Scientist: The target is an HNH domain-containing protein, with this sequence: MTRKKTLINKIYKKKQDKKCYFCPCNDYDLLDVHRINEGSNGGKYTEFNTVVVCSLCHRKIHSGKIKVFRKYFSTKGWVLHYLDENNVEHFD

The starting binder is: DNDTITFIFRLPNGVTLTITITKNRVQIEIVDEKEGEEFYFFFYNRDEAEEDLEDIIELALELASQ

Computed backbone of the complex, before any changes:
Amino acid sequence: MTRKKTLINKIYKKKQDKKCYFCPCNDYDLLDVHRINEGSNGGKYTEFNTVVVCSLCHRKIHSGKIKVFRKYFSTKGWVLHYLDENNVEHFD
Amino acid sequence: DNDTITFIFRLPNGVTLTITITKNRVQIEIVDEKEGEEFYFFFYNRDEAEEDLEDIIELALELASQ
């Protein structure tokens, strides 16, 4: 892992409580910083555009089993808008 | 209130680090022109920003060293 990537991981994993958004995984080495809008599409490393996910859930996002739409800040904290594997819509 | 202070640090190799401090919020931006990357860090209180500041500066310096 490059030093750039190591620093990005350190900063964003800490900001998102070092755990997967979708499952109980909190093994730091199994977590990724996923950009909701990909870098190839101009997506930036912002809190609005990042979610920490484990390797399994990250693969589910890439395969389309989990569909992430957007992240926003509410009076009750960060909220992610997504469809889970069963096509159930979440705002949590 | 409305008082905003902005620090701009122009680093080598097309990297710019910008720190914007409003009353109880801190925004930090790194723009890396050579890679076409931008990083934004929002902190809703200064204590949280202080905890991550060293790592964010280190990231900017790492980008500027490439």
């Amino acid at each position: 892992m490059t030093r750039k990537k190591t620093l990005i991981n350190k900063i964003y994993k800490k900001k998102q409580d070092k755990k997967c958004y979708f499952c109980p995984c909190n093994d730091y080495d199994l977590l990724d910083v996923h950009r909701i809008n990909e870098g190839s599409n101009g997506g930036k490393y912002t809190e609005f555009n990042t979610v920490v996910v484990c390797s399994l859930c990250h693969r589910k996002i890439h395969s389309g089993k989990i569909k992430v739409f957007r992240k926003y800040f509410s009076t009750k904290g960060w909220v992610l808008h997504y469809l889970d594997e069963n096509n159930v819509e979440h705002f949590d | 209130d409305n008082d905003t202070i902005t620090f701009i640090f122009r680093l080598p190799n097309g990297v710019t680090l910008t720190i914007t401090i409003t009353k109880n919020r801190v925004q930090i931006e790194i723009v890396d022109e050579k890679e076409g990357e931008e990083f934004y860090f929002f902190f809703y209180n200064r204590d949280e920003a202080e905890e991550d500041l060293e790592d964010i500066i280190e990231l900017a310096l790492e980008l500027a060293s490439q």

Colleague: All structures and binding outcomes here are computed predictions, not measurements.

Scientist: Take binder mutations D to N at position 55 and E to G at 58. D55 meets target K10 and I11, and E58 meets target R3 and L7. Would this variant beat the starting design?

Colleague: Probably not; it is predicted to fall short, with no reliable placement on the target. Losing the salt bridges to K10 and R3 may matter, and glycine may loosen the binder's helix.

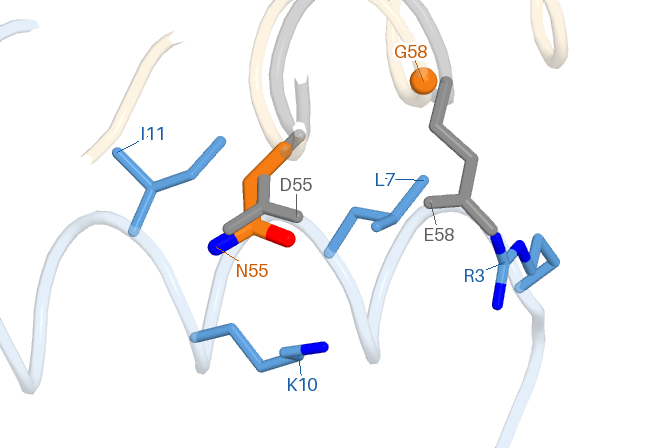
D to N at 55 and E to G at 58, with old side chains gray, new ones orange, and target R3, L7, K10 and I11 blue. Each close-up shows one of several predicted models, with close polar atoms joined by dashes; the discussion ignores those that don't recur across predictions.

Scientist: Suppose we make Y to V at position 44 and L to F at 59. Y44 grazes target F73 and W78, while L59 rests against target K4, L7 and I8. Is this a poorer binder?

Colleague: Yes, a poorer one in the prediction, and its placement is uncertain. Phenylalanine may fit badly against the target's helix, though either mutation could be responsible.

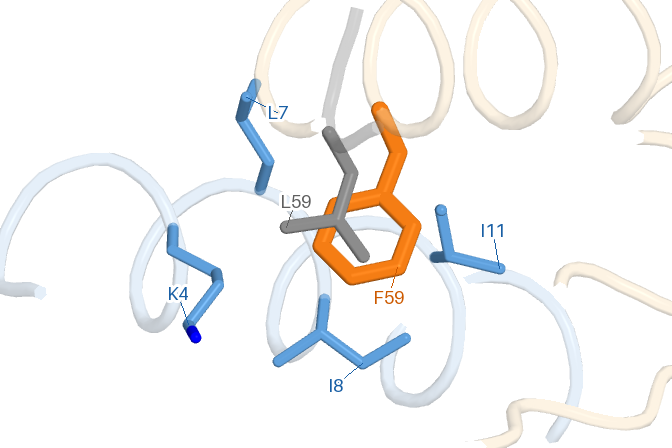
L to F at 59, beside target K4, L7, I8 and I11.

Scientist: Strand residue Y40 hydrogen-bonds through its backbone to target Y12 and Y45 and touches T46, while D55 pairs with target K10. With Y to L at position 40 and D to W at 55, would binding suffer?

Colleague: Yes, predicted binding suffers. No trustworthy complex emerges, but tryptophan cannot replace the salt bridge, which may contribute.

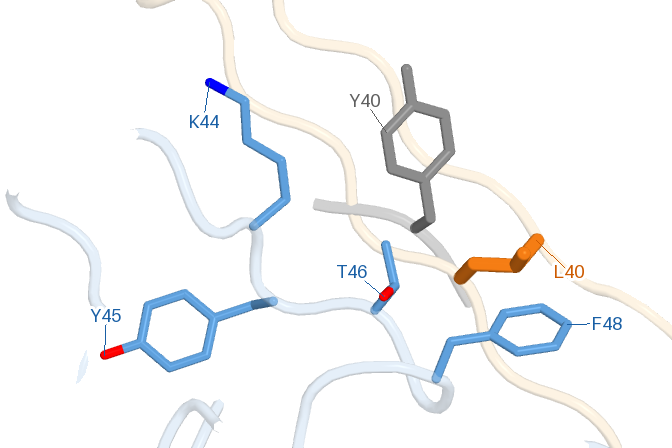
Y to L at 40, with target K44, Y45, T46 and F48.

Scientist: E38 lies against target K44 and pairs backbones with target Y45; D52 forms a salt bridge with target K14. Is binding gained or reduced with E to H at position 38 and D to N at 52?

Colleague: It is predicted to be reduced, with the new contacts unclear. Removing negative charge beside target lysines is a plausible cause.

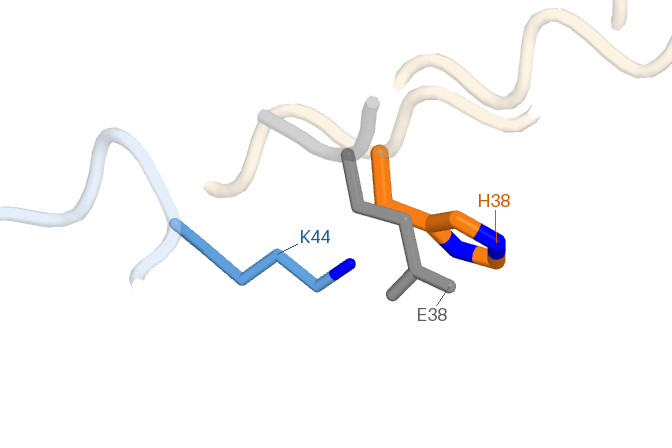
E to H at 38, beside target K44.

Scientist: Consider D to L at position 55, which touches target K10 and I11, and L to D at 59, which touches target K4, L7 and I8. Would that beat the start?

Colleague: It is expected to fall far short, with no dependable pose. The swap removes a salt bridge and puts a charge by hydrophobic side chains, where shedding water is probably costly.

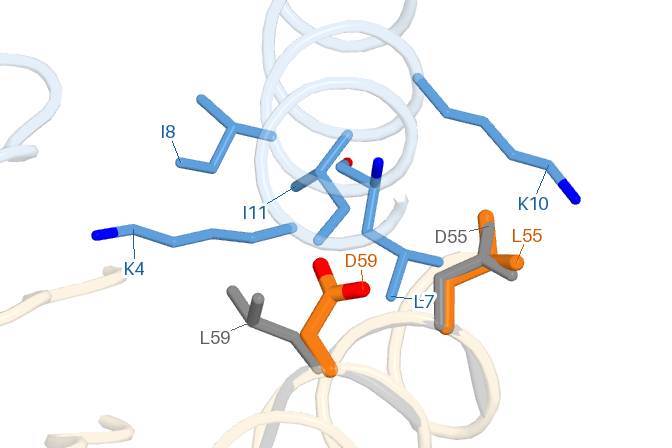
L to D at 59 and D to L at 55, laid onto the earlier design's pose, with target K4, L7, I8, K10 and I11.

Scientist: Suppose F to L at position 39 and E to R at 62 are present. F39 packs against target I8 and Y45, and E62 pairs with target R3. Does the binder get poorer?

Colleague: Yes, as modelled, and its position is unresolved. Arginine may repel R3, and leucine may cover the hydrophobic patch less well.

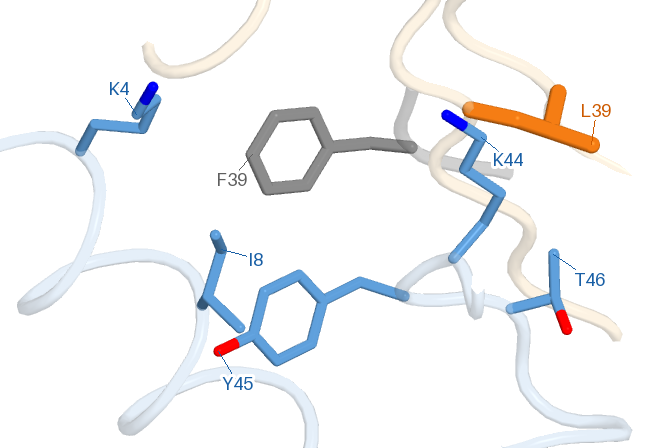
F to L at 39, among target K4, I8, K44, Y45 and T46.

Scientist: If D to Y at position 55 and E to K at 58 replace the acids paired with target K10 and R3, would binding suffer?

Colleague: Yes, it is predicted to suffer. There is no reliable pose to inspect, but this positive stretch of the target probably prefers acidic partners.

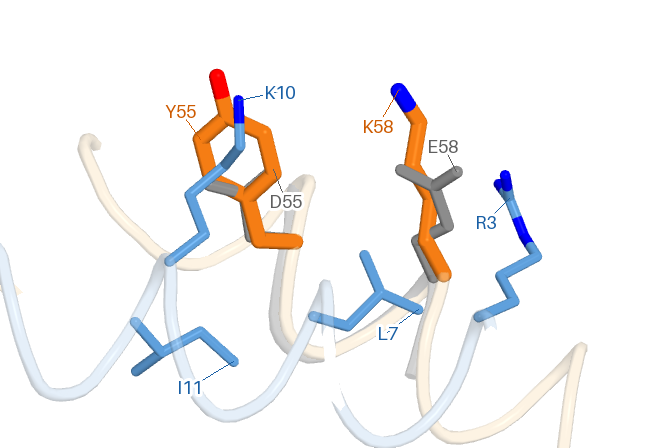
D to Y at 55 and E to K at 58, with target R3, L7, K10 and I11.

Scientist: What about E to W at position 38, next to target K44 and Y45, with D to N at 55, next to target K10 and I11? Is binding gained or reduced?

Colleague: Reduced, by prediction, with the arrangement again in doubt. Asparagine keeps aspartate's shape without its charge, which hints that charge matters, though the bulky tryptophan could also be responsible.

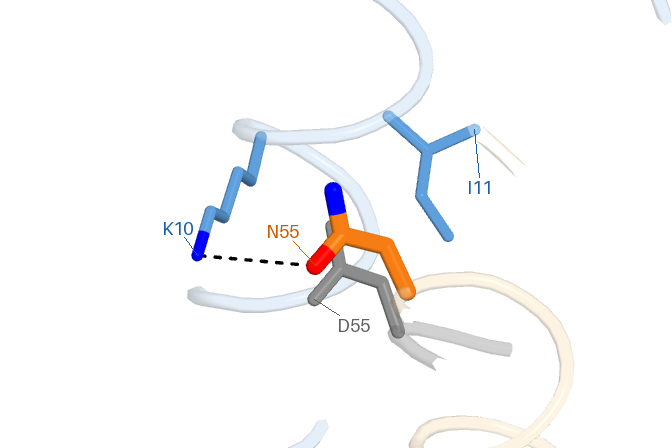
D to N at 55, beside target K10 and I11.

Scientist: E37 forms a salt bridge with target R35, as E62 does with target R3. Would E to D at position 37 and E to W at 62 beat the start?

Colleague: Probably not; it falls short in the prediction and cannot be placed confidently. Aspartate has less reach and tryptophan no charge, so both pairings may suffer. The start remains the best design so far.

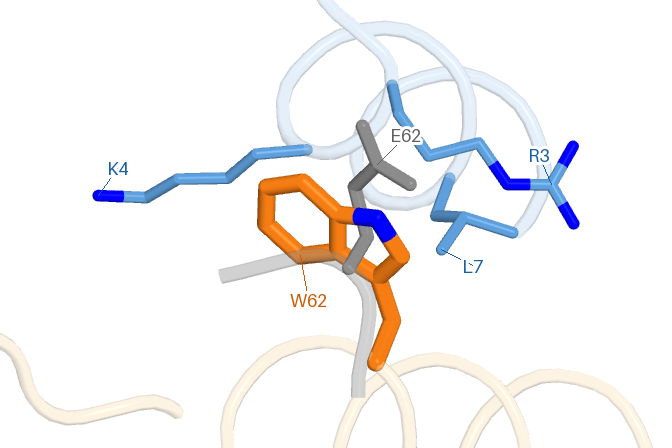
E to W at 62, with target R3, K4 and L7.

Scientist: Suppose we make Y to S at position 40 and Y to K at 44. The first tyrosine contacts target Y12, Y45 and T46; the second brushes target F73 and W78. Is this a poorer binder?

Colleague: No, it is predicted to be a far better one, and both mutations carry forward. S40 keeps those contacts and hydrogen-bonds to the backbone of target E47 through both its own backbone and its hydroxyl. Binder F41 also gains contact with target K15, while binder K44 has no steady partner. A small polar residue may let the strand pair more closely, although serine's effect is not isolated.

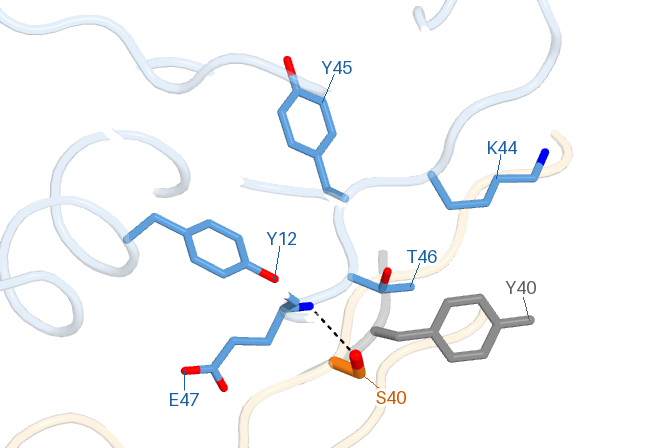
Y to S at 40, with target Y12, K44, Y45, T46 and E47.

Scientist: Now take S to E at position 40, replacing that serine by target E47, and E to K at 51, whose backbone bonds to target K14. Would binding suffer?

Colleague: Yes, computed binding suffers against the best design so far. K51 keeps the backbone bond, but E40 loses the bonds to E47. Glutamate may be too long there, and lysine may repel K14.

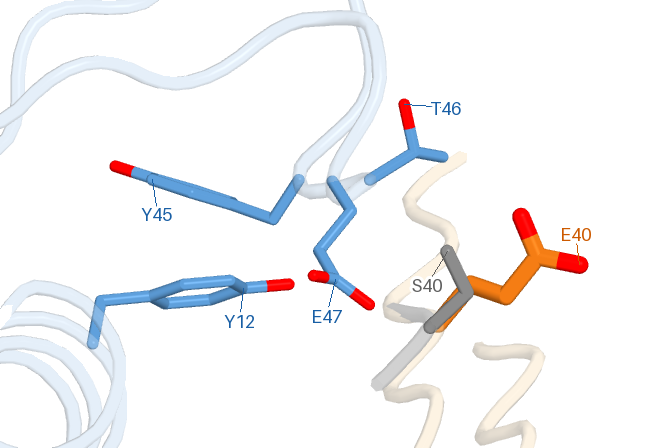
S to E at 40, with target Y12, Y45, T46 and E47.

Scientist: L59 sits against target L7, I8 and I11, and L63 against target K4. Is binding gained or reduced with L to F at position 59 and L to Y at 63?

Colleague: Greatly reduced, the prediction says. F59 keeps those neighbors and touches K4, but Y63 only skims K4, and binder E37 loses a salt bridge to it. The larger rings may shift the helix, though the contacts hardly explain so large a drop.

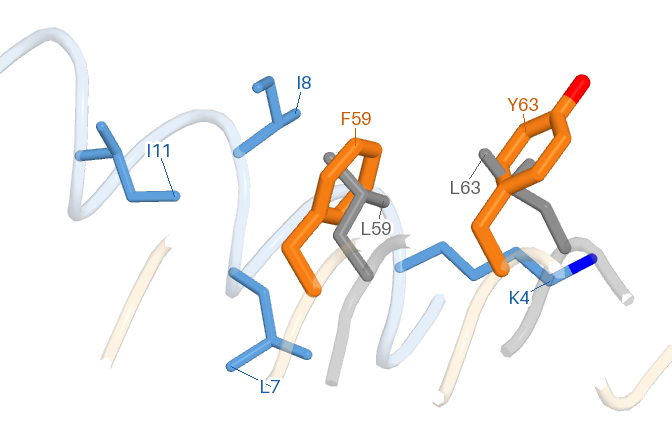
L to F at 59 and L to Y at 63, with target K4, L7, I8 and I11.

Scientist: F39 touches target I8 and Y45, and E62 pairs with target R3. Would F to H at position 39 with E to N at 62 beat the best design so far?

Colleague: Probably not; it is modelled as weaker. Both residues keep their neighbors, but the salt bridge to R3 goes, as does the bond from binder S40's hydroxyl to target E47. Either loss could contribute.

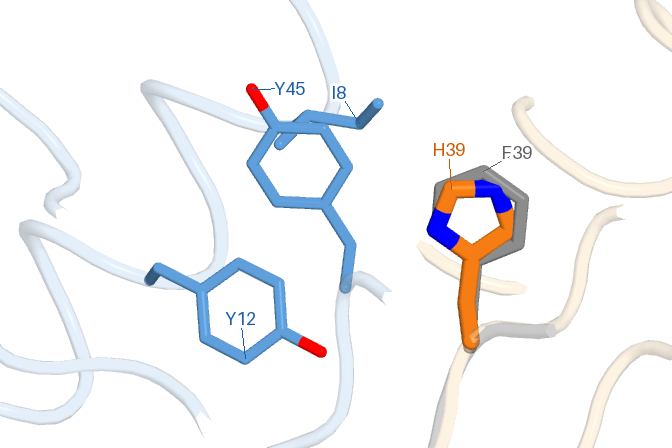
F to H at 39, with target I8, Y12 and Y45.

Scientist: Suppose G to D at position 36 and F to Y at 43 are present. G36's backbone bonds to target K44, and F43 leans on target K15. Does the binder get poorer?

Colleague: No, it is predicted to get better, so both mutations stay. Those contacts persist, and D36 adds a salt bridge to target K44. That pairing is the likeliest reason, though tyrosine may help too.

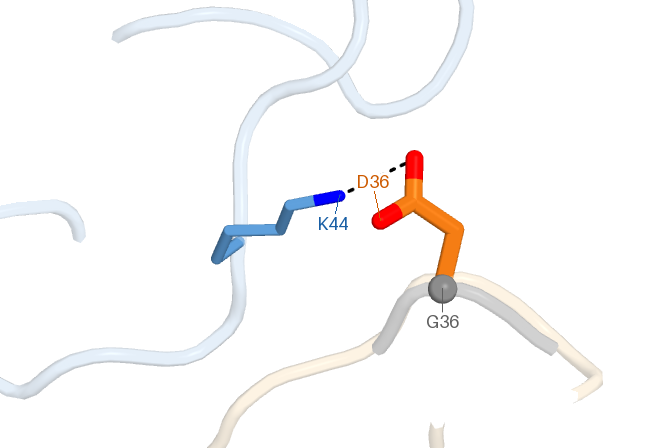
G to D at 36, beside target K44.

Scientist: Consider N to D at position 24, F to T at 42 and L to Q at 59. N24 has no steady contact. F42 bonds through its backbone to target K15 and E47 and packs against E47, F48 and W78. L59 touches target K4, L7 and I8. Would binding suffer?

Colleague: No, predicted binding actually improves, and all three carry forward. D24 still has no steady partner. T42 keeps the backbone bonds and touches target F73 and W78. Q59 stays against L7 and I8 while hydrogen-bonding to K4's backbone. Binder E35 now pairs with target K4, and E37 switches to target R35, though E58 loses its bridge to target R3. Threonine may suit the strand, and glutamine may combine packing with a polar tip, but their effects cannot be separated.

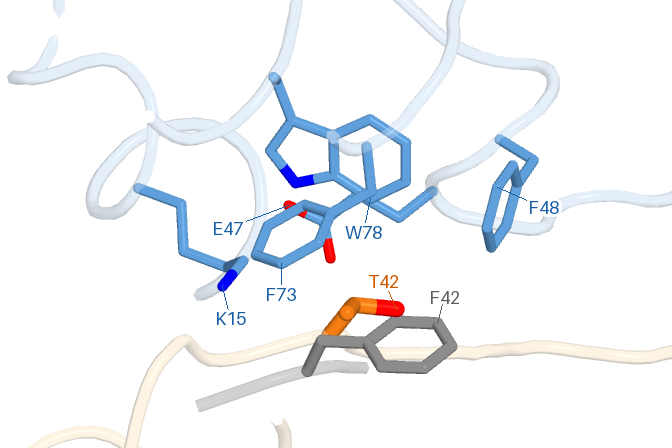
F to T at 42, with target K15, E47, F48, F73 and W78.

Scientist: Binder D36 pairs with target K44, while the binder's own K44 now touches target K76 and bonds to its backbone. Is binding gained or reduced with D to G at position 36 and K to F at 44?

Colleague: It is predicted to be sharply reduced. G36 keeps only its backbone bond, and F44 lies against target F73 instead of K76. The aromatic contact apparently cannot make up for the lost polar ones.

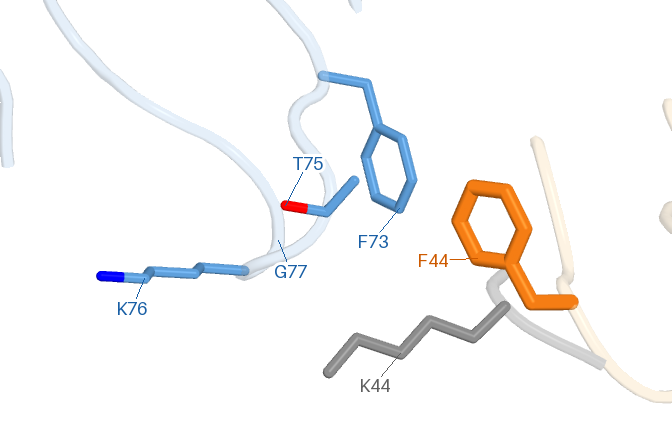
K to F at 44, with target F73, T75, K76 and G77.

Scientist: Q27 has no steady contact, while E37 pairs with target R35 and bonds to the backbone of target Y45. Would Q to M at position 27 and E to K at 37 beat the best design so far?

Colleague: It is expected to fall far short. Neither new residue holds a steady contact. Reversing the charge beside R35 is the likely cause, though methionine may play a part.

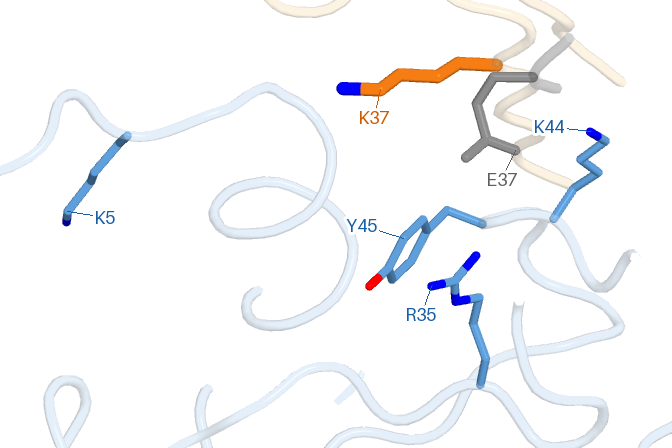
E to K at 37, with target K5, R35, K44 and Y45.

Scientist: Which design is best overall?

Colleague: The one carrying D24, D36, S40, T42, Y43, K44 and Q59, which is predicted to bind far better than the start, with a confidently modelled interface: DNDTITFIFRLPNGVTLTITITKDRVQIEIVDEKEDEEFSFTYKNRDEAEEDLEDIIEQALELASQ

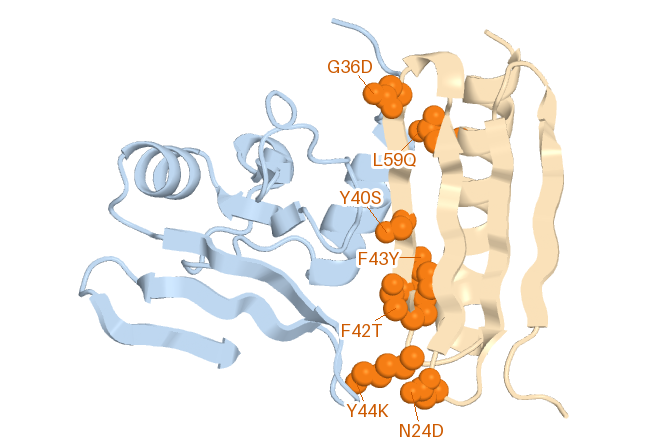
The whole final complex, with the target pale blue, the binder pale orange, and side chains that differ from the start as orange spheres.

Scientist: What does this target want from a binder?

Colleague: The mutations come in groups, so individual preferences are inferences. The predictions favor a binder strand that pairs backbones with target Y45 and E47, with a small hydroxyl side chain at 40. Beside it, binder F39 and F41 cover target I8, I11, Y12 and Y45. Further along, binder T42 meets target F73 and W78, Y43 meets target K15, and a lysine at 44 reaches target K76.

They also favor acids facing the target's positive charges: binder positions 35 to 38 near target K4, R35 and K44, and binder helix positions 51, 52 and 55 near target K14 and K10. At 59, leucine or glutamine fits against target L7 and I8. The predictions disfavor variants that neutralize or reverse the interface acids, put leucine or glutamate at 40, or place phenylalanine or aspartate at 59.